Single-residue variants of a nanobody designed against NosL

The starting design was a 125-residue nanobody modelled with its binding loops against the copper chaperone NosL from Planococcus.

Target sequence: MKKWILIAITVMILSGCGETDFTPRAIEAETDICAVCNMSITHEEYAAQLIEEDGDHLVFDDLGCLIEHINEMDQAELGAAFIKDAQTNEWLNIERAAYVYAPGEWTPMSYHVLAFENTDAAQQWLDGGQQGELLALDDLYGFDWGNHH

Starting nanobody: QVQLVESGGGLVQPGGSLRLSCAASGFTLGLFAMNWVRQPPGKGLEWVSDILSFGGEETYADSVEGRFTIIRDNDKKMVYLQMTSLKTEDTAVYYCARGGTRDYSGGYLEGLDYEGQGTQVTVSS

Residues are numbered sequentially along each chain, not by an antibody scheme. Binder A33, S53 and F54 made backbone hydrogen bonds to target E95, binder G55 bonded to the backbone of target G79, and binder D50 formed a salt bridge with target R96. Binder L31, F32, R98 and G100 met a second patch around target L137, D138 and Y141. All structures and outcomes here were predicted and assessed at the interface by computer, not measured.

The first mutant, L52->E in the binder, was predicted to bind worse than the start. Leucine had rested against target E95 and R96, whereas the glutamate mutant could not be placed reliably. Repulsion from E95 is a possible cause.

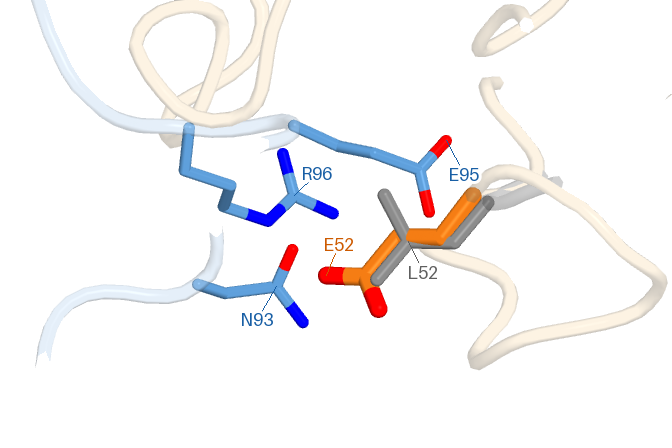
L52->E laid onto the earlier pose near target N93, E95 and R96, with the old side chain gray, the new one orange and target residues blue. Dashes in these pictures mark polar contacts in a single prediction; a bond that most other predictions lack is treated as absent in the text.

Swapping binder S53->H reduced predicted binding. Serine had bonded to target E95 through its backbone, but histidine gave no dependable arrangement of the complex. Its ring may have been too bulky for this position.

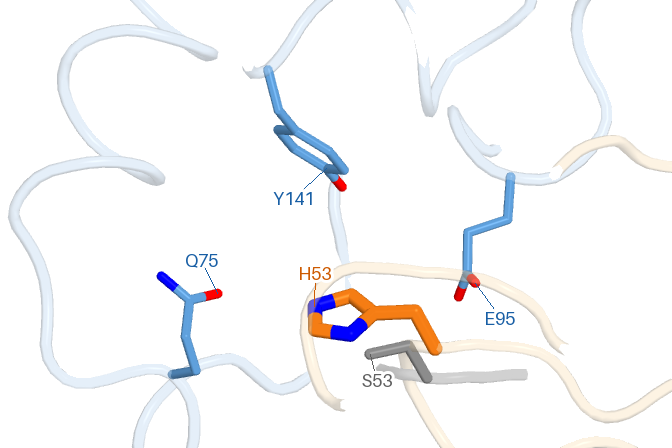
S53->H with target Q75, E95 and Y141.

With S53->G, predicted binding improved greatly, and this mutant became the incumbent, the best design so far and the basis for further swaps. The backbone bond to target E95 persisted, and binder F54 gained contact with target A80. Removing the side chain probably gave the loop room or flexibility to settle against the target.

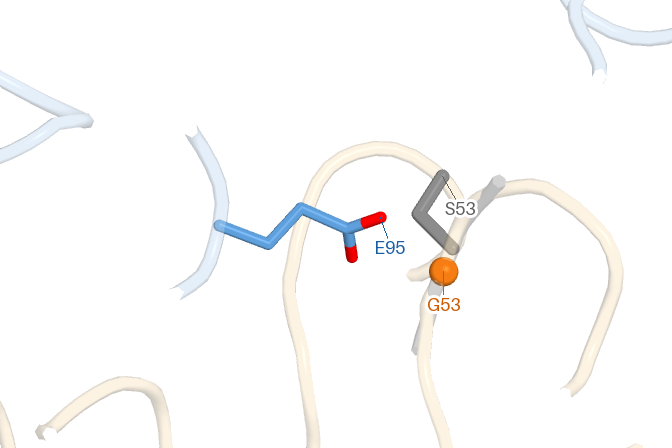
S53->G beside target E95.

The G30->Y mutant outperformed the incumbent in silico and replaced it. Glycine had made no lasting contact, while tyrosine lay against target Q75 and L78, plausibly covering previously unused surface. Elsewhere, binder L52 reached target N93 and binder F54 left target I94.

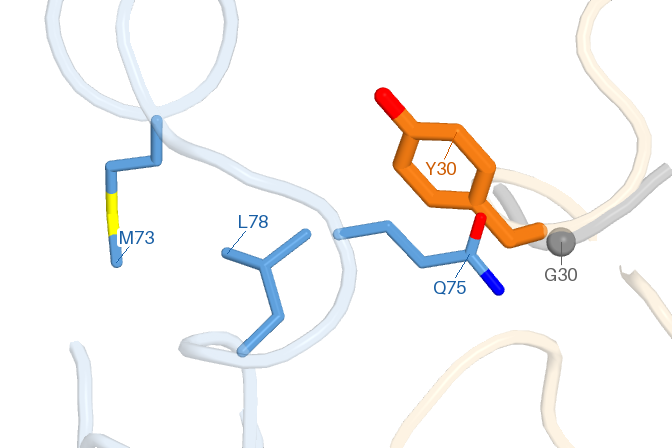
G30->Y with target M73, Q75 and L78.

Predicted binding was reduced by F32->Y. Tyrosine kept the phenylalanine's contacts with target L137, D138 and Y141 and added a hydrogen bond to D138, so the contacts alone did not explain the result. Stripping water from the hydroxyl may have cost more than the bond returned.

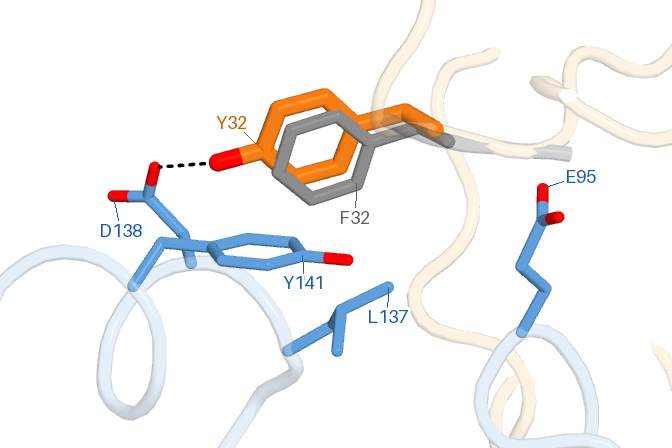
F32->Y among target L137, D138 and Y141.

At the same position, F32->H underperformed in silico. Histidine hydrogen-bonded to target D138 but lost target L137, and among other shifts, binder A33 lost its backbone bond to target E95. A polar ring seemed a poor substitute for phenylalanine against this partly hydrophobic patch.

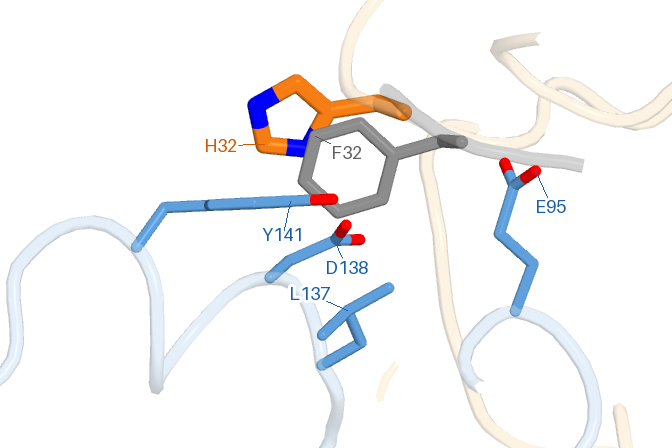
F32->H with target E95, L137, D138 and Y141.

The A33->Y mutant was predicted to bind better and became the incumbent. Tyrosine preserved the backbone bond to target E95 and also lay against that residue, which alanine had not done. Hydrogen bonds appeared between binder D75 and target Q75 and between the backbones of binder G100 and target D138, so the benefit may have extended beyond the ring itself.

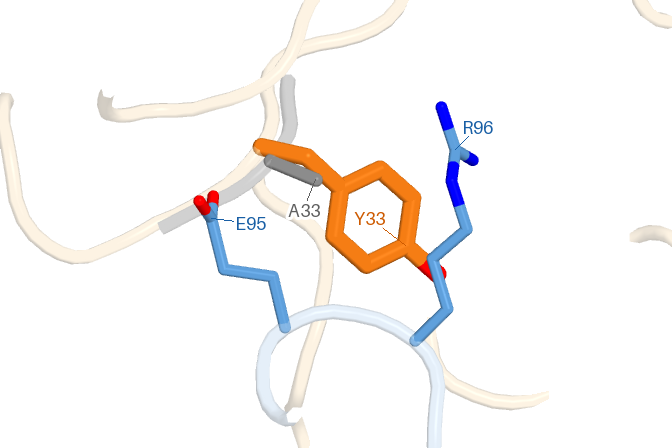
A33->Y beside target E95 and R96.

The swap F32->V sharply reduced predicted binding. Phenylalanine had pressed against target L137 and D138, whereas valine only grazed target E95 and D138, and binder D75 lost its bond to target Q75. Although hydrophobic, valine was probably too short to fill the space.

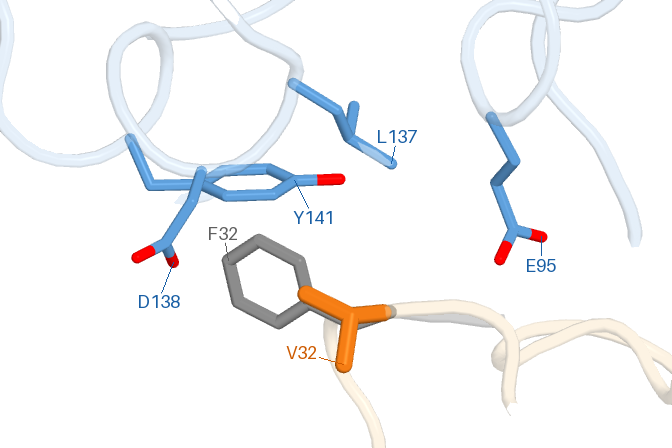
F32->V with target E95, L137, D138 and Y141.

The G100->S mutant was predicted to bind worse. Glycine had made backbone-to-backbone hydrogen bonds with target L137 and D138, but serine merely brushed target A136, and the nanobody shifted. So close a backbone approach may leave no room for even a small side chain.

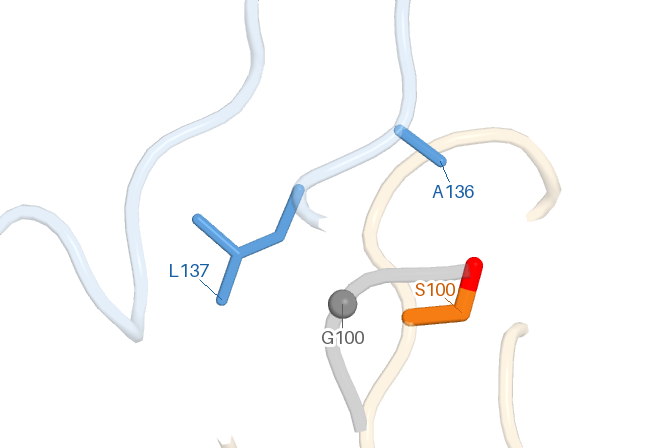
G100->S near target A136 and L137.

After Y30->R, predicted binding was essentially unchanged, and tyrosine was retained. Arginine kept contact with target Q75 and traded target L78 for A76, while other binder residues gained and lost contacts. Its long side chain may have covered the surface about as well as the ring.

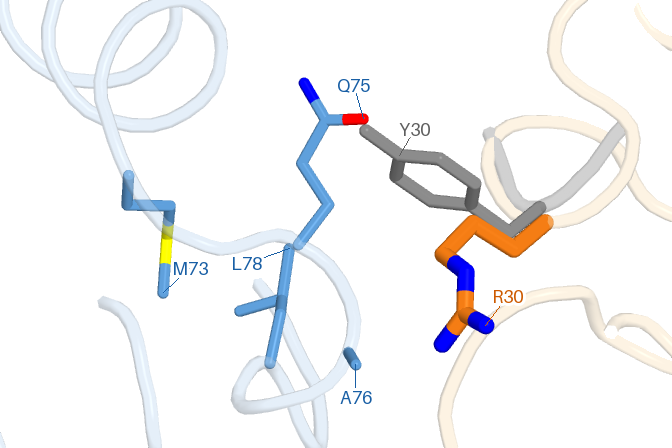
Y30->R with target Q75, A76 and L78.

The L52->K mutant underperformed the incumbent in silico by a wide margin. Leucine's contacts with target E95 and R96 gave way to an uncertain placement of the nanobody. Since both charges had fared poorly here, a neutral side chain likely suits a site bordered by an acid and a base.

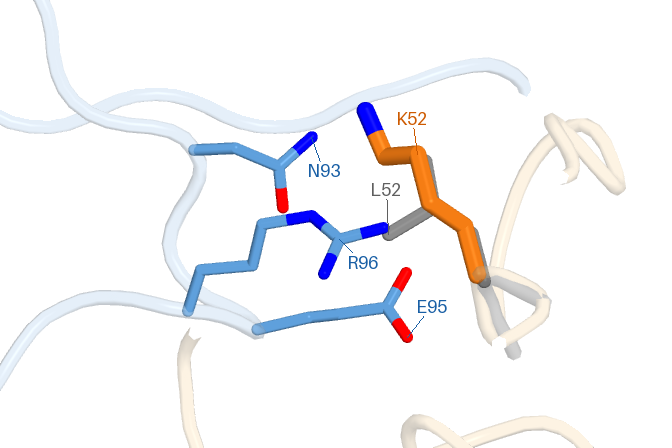
L52->K laid onto the earlier pose near target N93, E95 and R96.

Swapping R102->Y left predicted binding about the same, so arginine stayed. Arginine had formed a salt bridge with target D139, bonded to the backbone of target L134 and touched L135. Tyrosine instead lay along target T119, L134, L135 and A136, perhaps making up in packing what it lost in polar bonds.

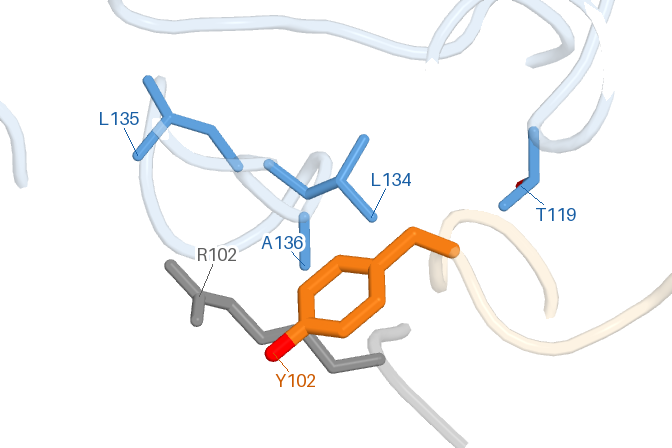
R102->Y with target T119, L134, L135 and A136, the old binder laid onto the new pose.

The reversion G53->S was predicted to bind far worse. Serine added a hydrogen bond to target E95, but binder Y33 lost its backbone bond to that residue, and binder Y30 and F54 lost target L78 and A80, respectively. The extra bond apparently could not repay the disturbance to its neighbours.

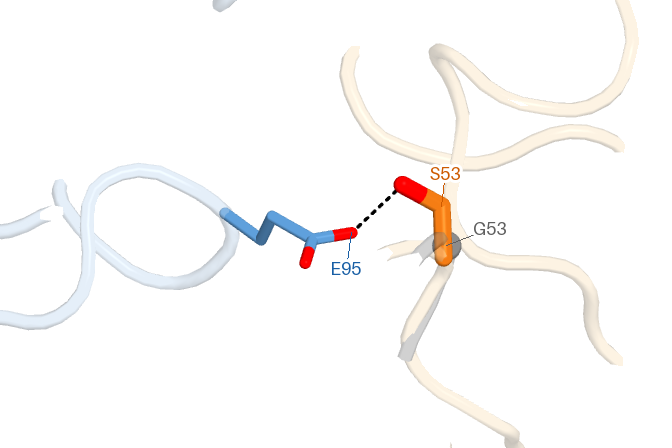
G53->S beside target E95.

Predicted binding was effectively unchanged by Y104->V, which was not carried forward. Neither residue touched the target consistently, suggesting that this position contributed little to the interface.

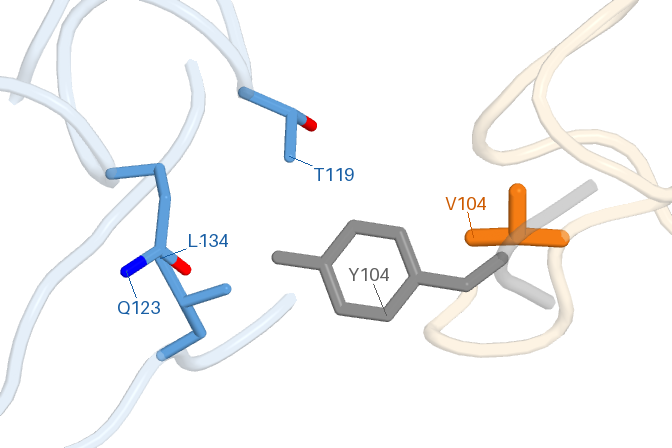
Y104->V with target T119, Q123 and L134.

The R102->V mutant roughly matched the incumbent in silico and did not replace it. Valine gave up the salt bridge to target D139 but nestled against target L134, L135 and A136. As with tyrosine, nonpolar contact appeared to compensate.

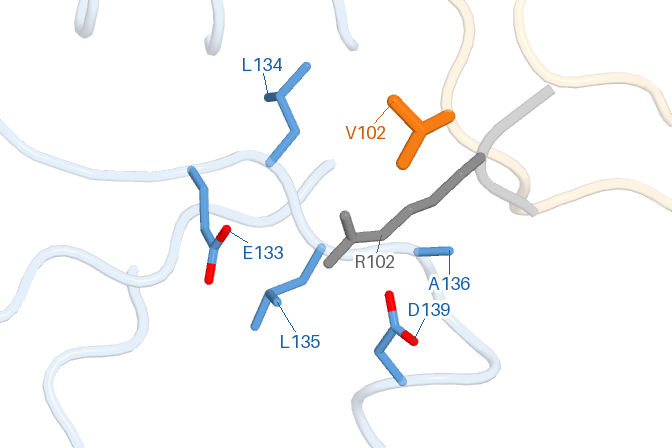
R102->V near target L134, L135, A136 and D139.

With F54->Q, predicted binding was reduced. Phenylalanine had spanned target L78, G79, A80 and A81, of which glutamine reached only L78, although the backbone bond to target E95 survived. This largely nonpolar stretch probably favors a broad ring over a flexible amide.

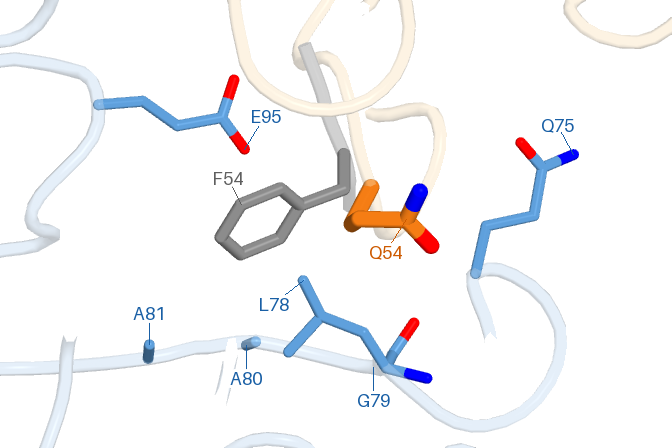
F54->Q with target L78, G79, A80, A81 and E95.

The Y33->K mutant was predicted to bind worse. Lysine kept the backbone bond to target E95 but lost the ring's packing and brought a positive charge close to target R96. The nanobody shifted, possibly through repulsion, and binder G100 lost its backbone bonds to target L137 and D138.

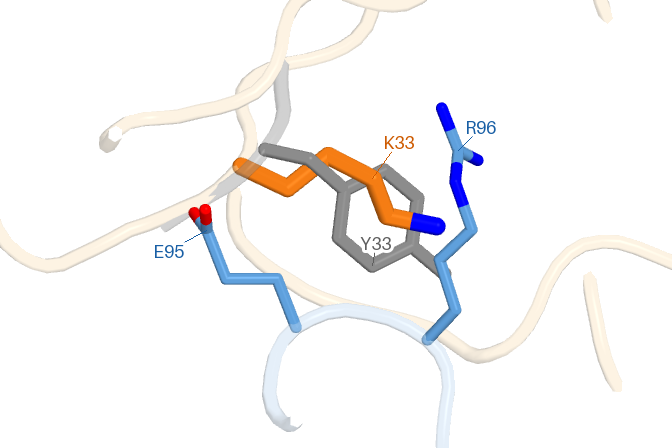
Y33->K beside target E95 and R96.

Swapping R98->N greatly reduced predicted binding. Arginine had formed a salt bridge with target D138, whereas the shorter, neutral asparagine made no persistent contact. Binder Y30 and F54 also lost some of their contacts, suggesting that the bridge helped to position the other loops.

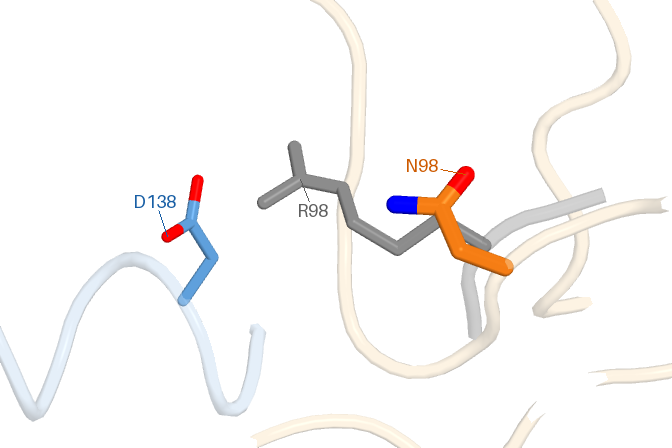
R98->N with target D138.

The best design overall combined S53->G, G30->Y and A33->Y. Its interface was modelled with confidence, and it was predicted to bind far better than the start.

Final nanobody: QVQLVESGGGLVQPGGSLRLSCAASGFTLYLFYMNWVRQPPGKGLEWVSDILGFGGEETYADSVEGRFTIIRDNDKKMVYLQMTSLKTEDTAVYYCARGGTRDYSGGYLEGLDYEGQGTQVTVSS

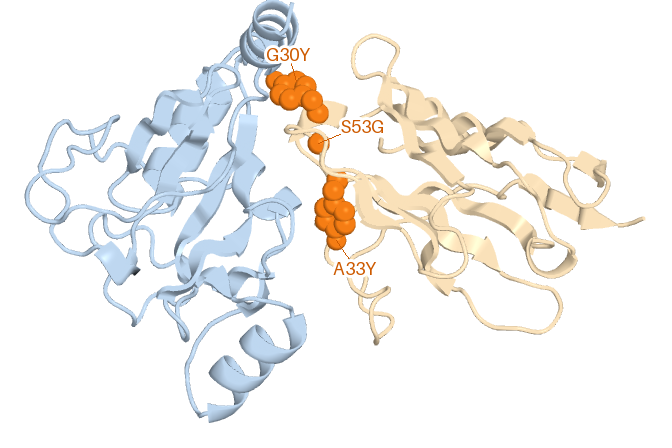
The final complex, with the target pale blue, the binder pale orange and the side chains that differ from the start as orange spheres.

Overall, the predictions favored a binder that held target E95 through backbone hydrogen bonds and target D138 through a salt bridge from R98. They favored phenylalanine at binder positions 32 and 54, against target L137 and the L78 to A81 stretch respectively, with tyrosine at binder 33 and neutral leucine at 52 beside target E95 and R96. Binder positions 53 and 100 did best as glycine, and position 30 with a large side chain, either tyrosine or arginine, while 102 and 104 tolerated the swaps tried. The models argued against charge at binder 52, positive charge at 33, side chains at 53 or 100, smaller or more polar replacements for either phenylalanine, and loss of the arginine at 98.